# Shaping a minibinder against a DUF971 domain

Exposed strands pose a mixed chemical problem: a binder must cover their nonpolar side chains while accommodating nearby charges and backbone groups that otherwise bond to water. Here the strands belong to a bacterial DUF971 domain-containing protein, and the binder has 84 residues. All structures and binding outcomes are computational predictions, with no experimental measurement behind them.

Target sequence: MPIPALIIPLMEEKALRLLWDDDQISTYPFPYLRGWCPCAGCQGHSGDRQFIKVENPQLATIKPVGNYALNLGWHDGHDTGIYTFEFLRTLSEEVAAFNAAAAER

Starting binder: QKALEELEKYLKEAIGEVFNNLKRIMRKSRKLSPEEVIELLEEFFKSADKPSDYYDVKHIKNKEKALKVAKEAVILFYEELDNQ

Predicted complex (target, then binder):
């Protein structure tokens, strides 16, 4: 499982960029990361992933969780999301569709 | 080699294990050019007072020096790899 070697919060671009130890680079717009927050509060008890539209989320904190995940905290006080590296890789594969949809808006 | 070791010692104090992590990537894949690694470092230092290291980043006294040292270390490390 690849792990992040470099974690770069691009605050002006409103995105998080990861350099993985397999030399892949992933860039996640803040609305995308916040919208896919995996915490129970955001996902509820449903079996399917749910995207939550949050207006203009701003990243406030990034904390390591063991050697397998990141905890992301947001300026509105939401800080319960634990994003496993496996989940972040999945999100990286899907981000192109999100970026295309955002450009249409 | 000896110059690189001195730069690495400084970087460990300034940014922790970040440079050691980069060395593993630069050695393993060699898909990233020195210019690409330097661009990533510039982005990292531009954001260094942001949430990824909320309090420790604010205590780096001279980010311009740390970035300059990091760029020099990248160049020297790639030169070392090319000599192997």
């Amino acid at each position: 499982m690849p792990i992040p070697a470099l974690i770069i919060p691009l605050m002006e671009e409103k995105a998080l960029r990861l350099l993985w130890d397999d030399d892949q680079i992933s860039t996640y717009p803040f609305p995308y990361l916040r919208g896919w927050c995996p915490c129970a509060g955001c996902q509820g008890h449903s079996g399917d992933r749910q995207f939550i539209k949050v207006e203009n989320p701003q990243l406030a904190t990034i904390k390591p969780v063991g050697n397998y995940a990141l905890n992301l905290g947001w300026h509105d006080g939401h800080d319960t999301g634990i994003y496993t590296f496996e989940f972040l890789r999945t999100l990286s594969e899907e981000v192109a569709a999100f970026n295309a949809a955002a450009a249409e808006r | 080699q000896k110059a690189l070791e001195e730069l690495e010692k400084y970087l460990k104090e300034a940014i922790g294990e970040v440079f050691n992590n980069l060395k593993r990537i630069m050695r393993k894949s060699r898909k990233l050019s020195p210019e690409e690694v330097i661009e990533l470092l510039e982005e990292f230092f531009k954001s260094a007072d942001k949430p990824s290291d909320y309090y420790d980043v604010k205590h780096i006294k001279n980010k311009e020096k740390a970035l300059k040292v990091a760029k020099e270390a990248v160049i020297l490390f790639y030169e070392e790899l090319d000599n192997q």

Binder helices 2 and 3 lie over target Ala5, Leu6, Ile8 and Leu19, and the following loop reaches target Ala60 to Ile62. A script chooses the substitutions. Each candidate is built on the baseline, the best design so far, and its substitutions carry forward only if it outperforms that baseline. Residues belong to the binder unless marked as the target's.

## Helix 2 and the loops

The first candidate, p.Glu5Lys/p.Ile25Val, outperforms the start in silico and becomes the baseline. In helix 2, the shorter Val25 gives up target Ala5 but stays against target Leu19, Asp21 and Asp23. Position 5, in helix 1, has no lasting contact either way. Valine seems the likelier contributor, though neither substitution is isolated.

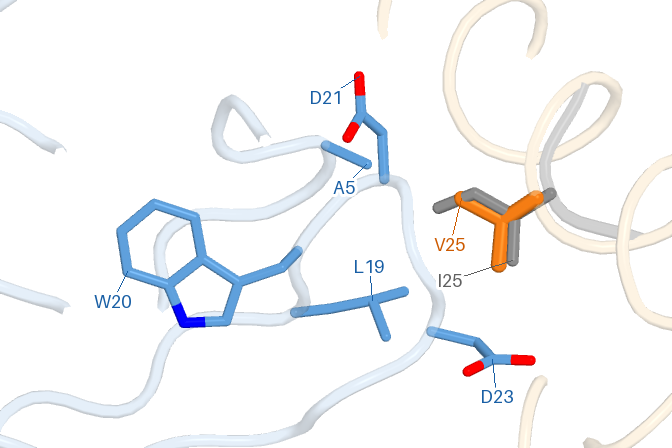
The p.Ile25Val site, old side chain gray and new orange, with target Ala5, Leu19, Asp21 and Asp23 in blue. Each close-up shows one of several predicted models, with close polar atoms joined by dashes; only those that persist from model to model count as bonds in the text.

With p.Ser29Tyr/p.Tyr55Asn, the binder underperforms badly in silico. Both positions lie in loops: Ser29 hydrogen-bonds to target Asp23, and Tyr55 grazes target Ile62. The variant cannot be placed reliably, so crowding by tyrosine at the serine site is only a possibility.

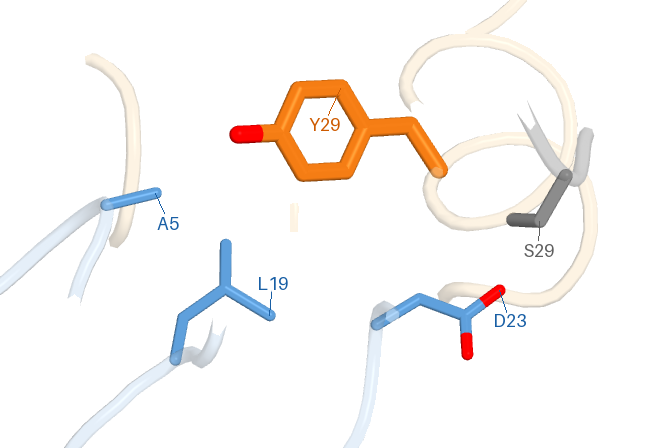
Substitution p.Ser29Tyr laid onto the earlier pose, near target Ala5, Leu19 and Asp23.

Candidate p.Lys28Pro/p.Asp56Asn underperforms by a wide margin in silico. Position 28 loses its faint touch on target Asp21, while loop residue 56 still brushes target Ile7. Val25 leaves target Asp23, and the Lys46 salt bridge to target Glu12 disappears. Proline, lacking an amide hydrogen, may distort the end of helix 2.

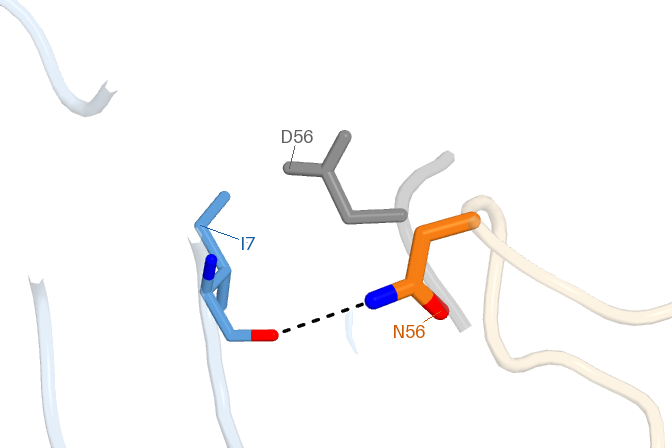
The p.Asp56Asn site beside target Ile7.

## The loop after helix 3 and its helical neighbors

In silico, p.Tyr54His/p.Val57Ala performs about level with the baseline. Tyr54 rests against target Lys63 and Pro64, whereas histidine meets target Ile7 and Pro9 and hydrogen-bonds to the former's backbone. Loop position 57 stays unengaged. One set of contacts appears to replace another of similar worth.

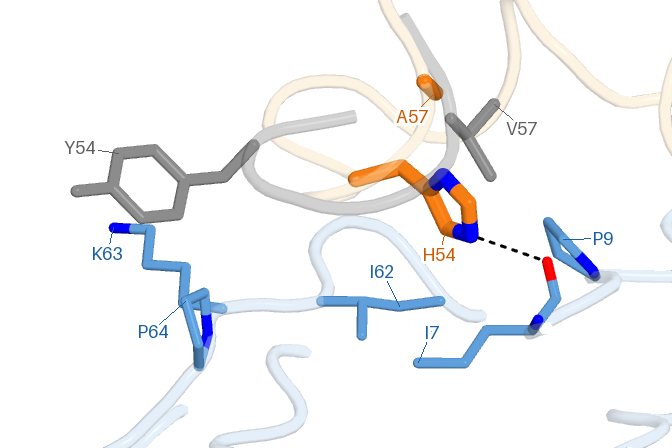
Substitutions p.Tyr54His/p.Val57Ala with target Ile7, Pro9, Lys63 and Pro64.

The pair p.Asn21Phe/p.Pro51Glu strongly underperforms in silico. In the baseline, Asn21 of helix 2 sits against target Ala5, and loop residue Pro51 skims target Ala60 and Thr61. Added bulk or lost loop rigidity could be responsible, but no dependable pose emerges to distinguish them.

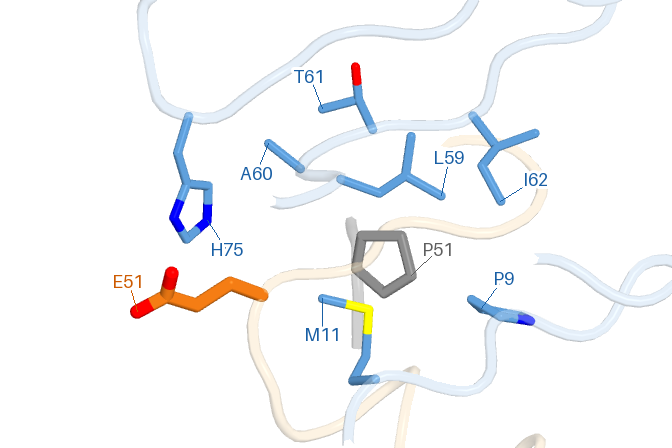
The p.Pro51Glu site with target Pro9, Ala60, Thr61 and Ile62.

Next, p.Val18Pro/p.Ser52Phe roughly matches the baseline in silico. Where Ser52 only brushes the target, phenylalanine covers target Pro9, Met11 and Leu59 through Ile62. Position 18 remains marginal, near target Ala5 and Leu6. Proline in helix 2 might cancel a gain in the loop, or both changes might be neutral.

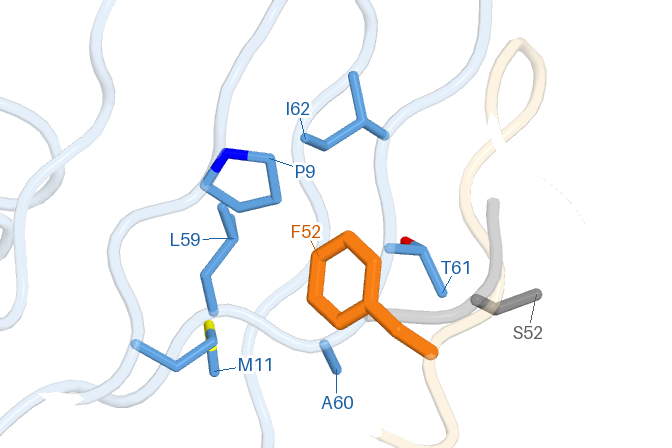
Substitution p.Ser52Phe among target Pro9, Met11 and Leu59 through Ile62.

Candidate p.Tyr55Phe/p.Leu81Ile outperforms in silico, and both substitutions are kept. Tyr55 hardly reaches target Ile62, but Phe55 settles against target Ile7, Ile62, Pro64 and Leu70, with a backbone hydrogen bond to target Ile62. Removing the hydroxyl plausibly suits this nonpolar patch. Ser47 also gains a hydrogen bond to the backbone of target Pro9. Position 81, in helix 4, makes no steady contact, though an indirect contribution remains possible.

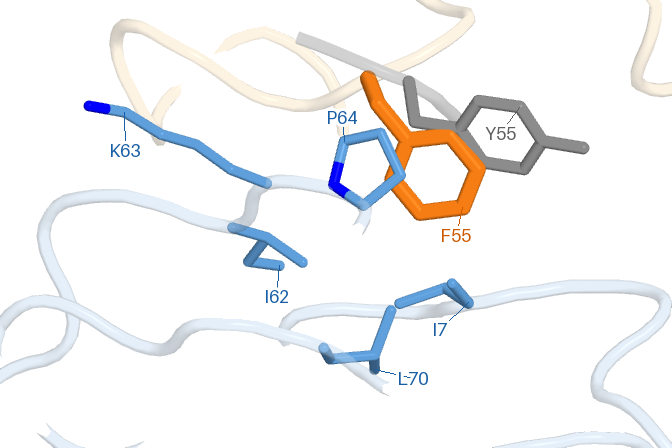
The p.Tyr55Phe site with target Ile7, Ile62, Pro64 and Leu70.

## The helical face and its rim

In silico, p.Val25Asp/p.Phe44Gly underperforms severely, and its placement is unresolved. Aspartate brings negative charge to where Val25 meets target Leu19, Asp21 and Asp23. Glycine removes the helix 3 ring that covers target Leu6 and Ile8. Repulsion and lost nonpolar burial are both plausible causes.

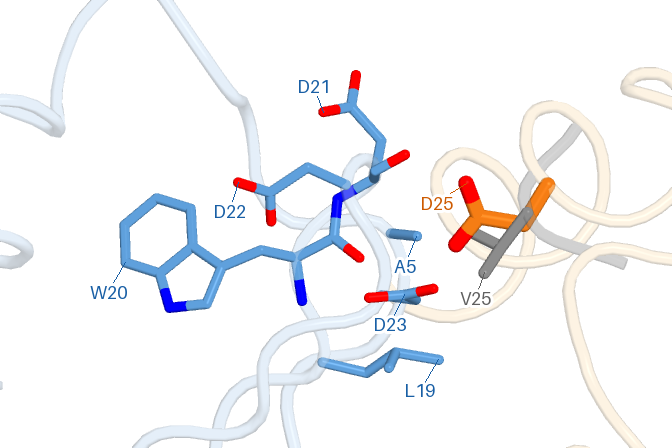
Substitution p.Val25Asp laid onto the earlier pose, near target Leu19, Asp21 and Asp23.

The binder carrying p.Arg24Lys/p.Glu43Val greatly underperforms in silico. On helix 3, Val43 keeps target Leu10 and adds target Ile8, but forfeits the salt bridge to target Arg17, perhaps a poor exchange. Position 24 in helix 2 also loses faint contacts with target Ile3 and Asp21, and Phe55 loses packing against target Ile62.

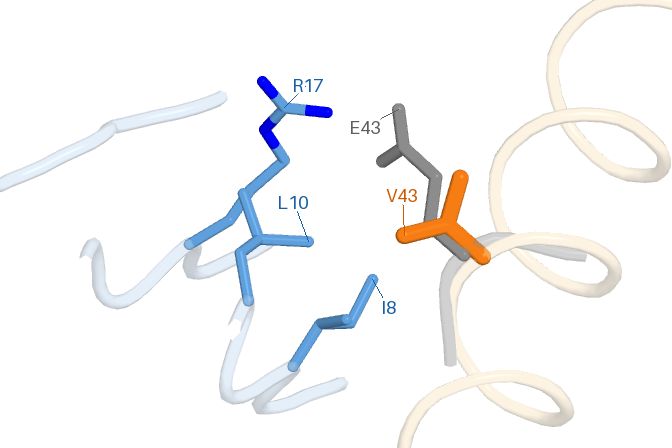
The p.Glu43Val site with target Ile8, Leu10 and Arg17.

The loop pair p.Asp49Gly/p.Lys50Ser underperforms in silico. Serine lacks lysine's contact with target Met11, and Ser47 loses its hydrogen bond to target Pro9. Position 49 has no steady partner either way, though glycine could loosen the loop.

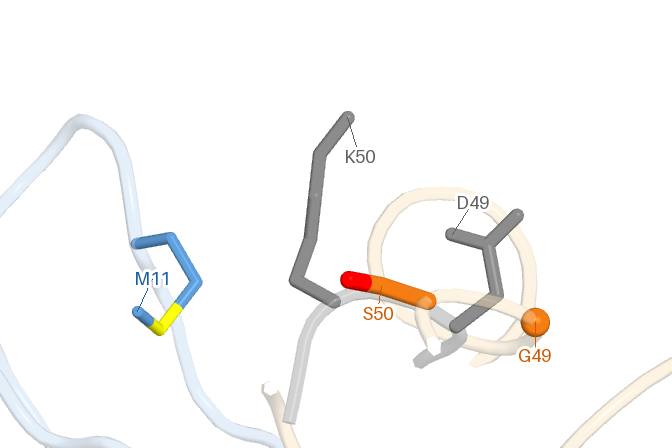
Substitutions p.Asp49Gly/p.Lys50Ser with target Met11.

With p.Val18Ser/p.Val57Glu, the design underperforms sharply in silico. Position 18 in helix 2 still grazes target Ala5 and Leu6, loop position 57 remains unengaged, and Leu32 slips off target Asp23. These small contact changes do not explain so large a drop.

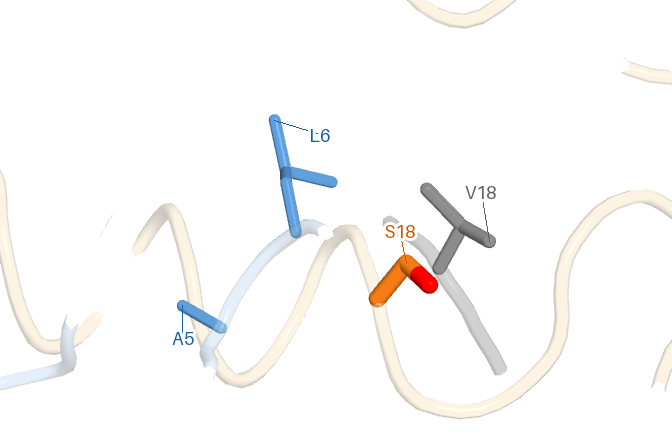
The p.Val18Ser site beside target Ala5 and Leu6.

Candidate p.Leu22Met/p.Leu32Lys underperforms heavily in silico and yields no trustworthy pose. In the baseline, Leu22 of helix 2 meets target Leu6, and loop residue Leu32 lies against target Leu19 and Asp23. Lysine might be poorly suited to covering the target's leucine despite the nearby acid, but methionine may share the blame.

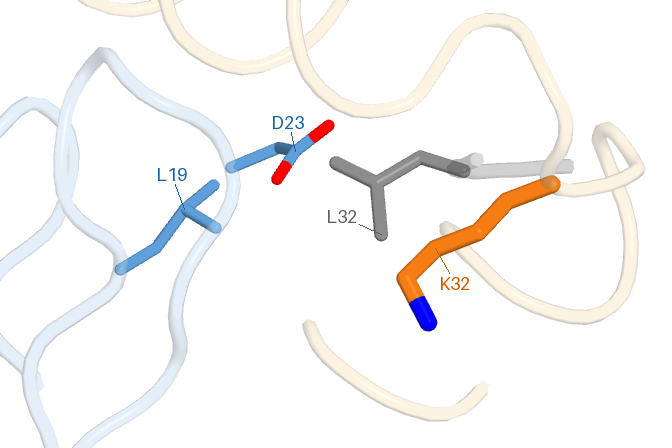
Substitution p.Leu32Lys laid onto the earlier pose, near target Leu19 and Asp23.

In silico, p.Leu22Ile/p.Ser47Val underperforms by a large margin. Ile22 preserves contact with target Leu6. Val47, on helix 3, still touches target Pro9 but has no hydroxyl for serine's hydrogen bonds to the backbone of target Pro9 and Met11. That loss is a plausible cause, and the Lys46 salt bridge to target Glu12 disappears too.

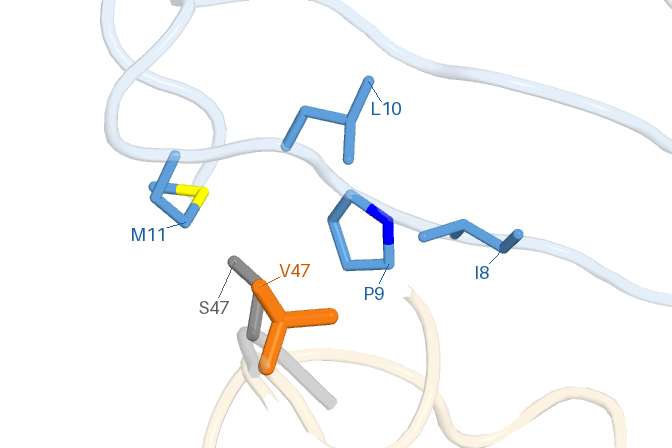
The p.Ser47Val site with target Ile8 through Met11.

## Helix 3 and the flanking contacts

The pair p.Lys46Glu/p.Asp53Glu is about even with the baseline in silico. Charge reversal on helix 3 removes the salt bridge to target Glu12. In the loop, Glu53 retains aspartate's contact with target Thr61 and salt bridge to target Lys63, and adds a backbone hydrogen bond with target Ile62. Gain and loss may offset each other.

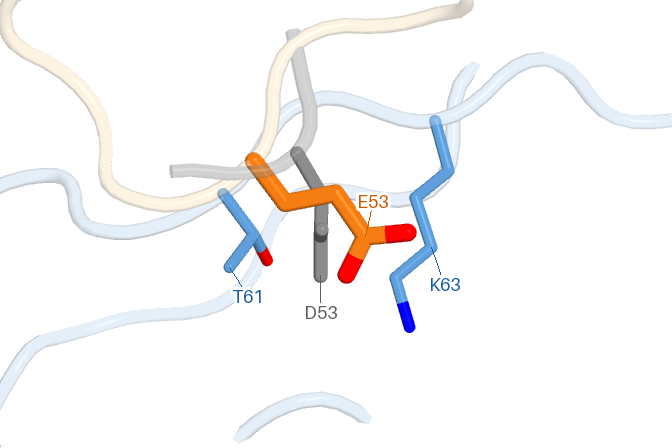
Substitution p.Asp53Glu beside target Thr61 and Lys63.

Candidate p.Glu36Leu/p.Asp53Glu outperforms in silico and becomes the baseline. Glu36 on helix 3 has no steady partner, whereas leucine makes a nonpolar contact with target Ile25. Glu53 leaves target Thr61 but again bonds to the backbone of target Ile62 and pairs with target Lys63. The advantage over the preceding candidate could come from adding Leu36, retaining Lys46, or both.

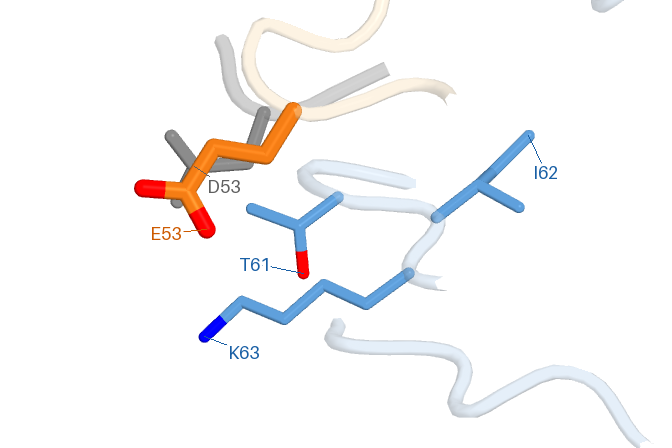
The p.Asp53Glu site with target Thr61, Ile62 and Lys63.

Little changes in silico with p.Phe44Tyr/p.Lys50Ser. Tyr44 covers target Leu6 and Ile8 as phenylalanine does, suggesting that either ring serves. Position 50 trades a light touch on target Met11 for one on target Pro9. Since Ser50 is tolerated here, its earlier setback may reflect Gly49 or the different background.

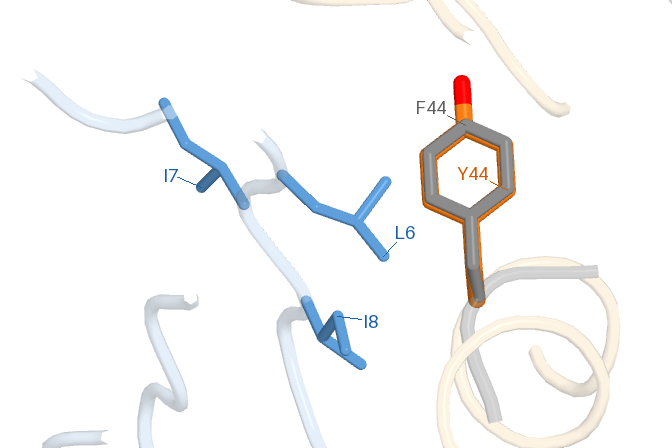
Substitution p.Phe44Tyr with target Leu6, Ile7 and Ile8.

On helix 3, p.Leu36Phe/p.Leu40Ile underperforms steeply in silico. Phe36 maintains contact with target Ile25. Leu40 sits firmly against target Ile8, Leu19 and Ile25, but isoleucine only skims target Leu6, Ile8 and Ile25. Branching closer to the backbone may spoil the fit, although the larger ring at 36 could also contribute.

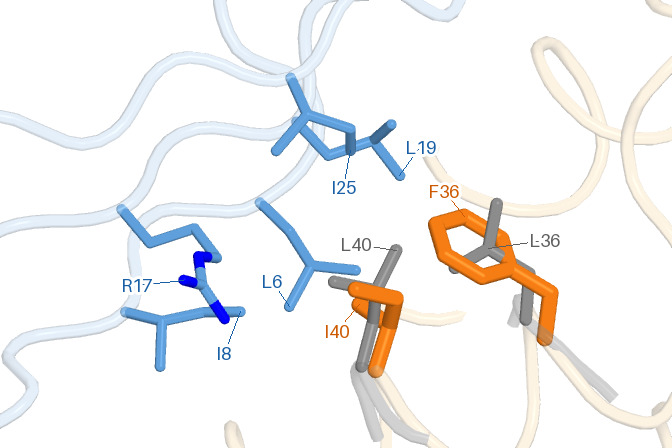
Substitutions p.Leu36Phe/p.Leu40Ile with target Leu6, Ile8, Leu19 and Ile25.

With p.Val25Ala/p.Arg30Lys, the binder underperforms in silico. Ala25 on helix 2 keeps target Asp21 but loses target Asp23, which loop position 30 brushes before and after. Glu53 also loses its backbone bond to target Ile62. Alanine may be too small for this site.

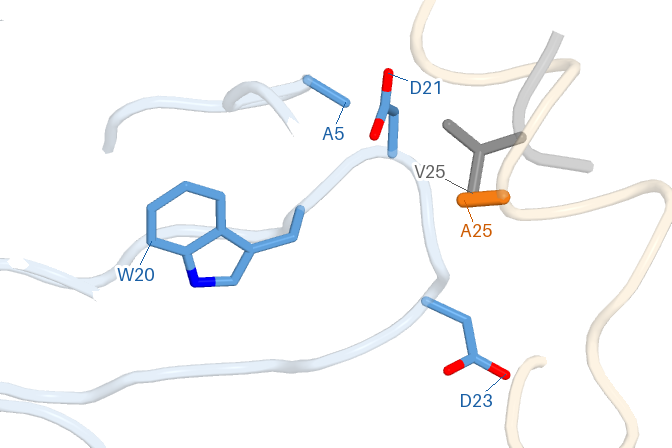
The p.Val25Ala site with target Ala5, Trp20, Asp21 and Asp23.

## The whole interface

The best design carries p.Glu5Lys/p.Ile25Val/p.Glu36Leu/p.Asp53Glu/p.Tyr55Phe/p.Leu81Ile. It far outperforms the start in silico, and its interface is predicted with confidence.

Final binder: QKALKELEKYLKEAIGEVFNNLKRVMRKSRKLSPELVIELLEEFFKSADKPSEYFDVKHIKNKEKALKVAKEAVILFYEEIDNQ

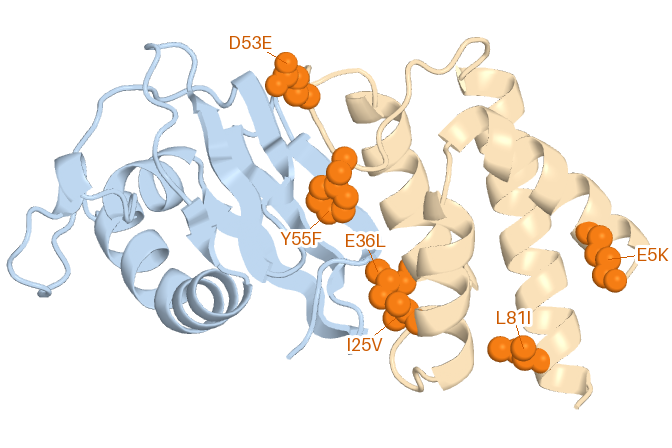
The final complex, target pale blue and binder pale orange, with side chains that differ from the start as orange spheres.

The predictions favor a closely fitted nonpolar face: leucines at 22, 32, 36 and 40 and an aromatic ring at 44, together covering target Leu6, Ile8, Leu19 and Ile25, with valine nearby at 25. Around it they favor polar partners, namely Ser29 for target Asp23, Glu43 for target Arg17, Lys46 for target Glu12, and a small hydroxyl side chain at 47.

In the loop, they favor Phe55 against target Ile7, Pro64 and Leu70, Pro51 against target Pro9, and glutamate at 53 for target Lys63. The backbone of residues 52 to 54 hydrogen-bonds along target Ala60 and Ile62.

Because the substitutions come in pairs, individual warnings are inferences. The predictions argue against acid or alanine at 25, proline at 28, bulk at 21 or 29, charge at 32 or 51, isoleucine at 40, glycine at 44, and valine in place of the polar side chains at 43 and 47.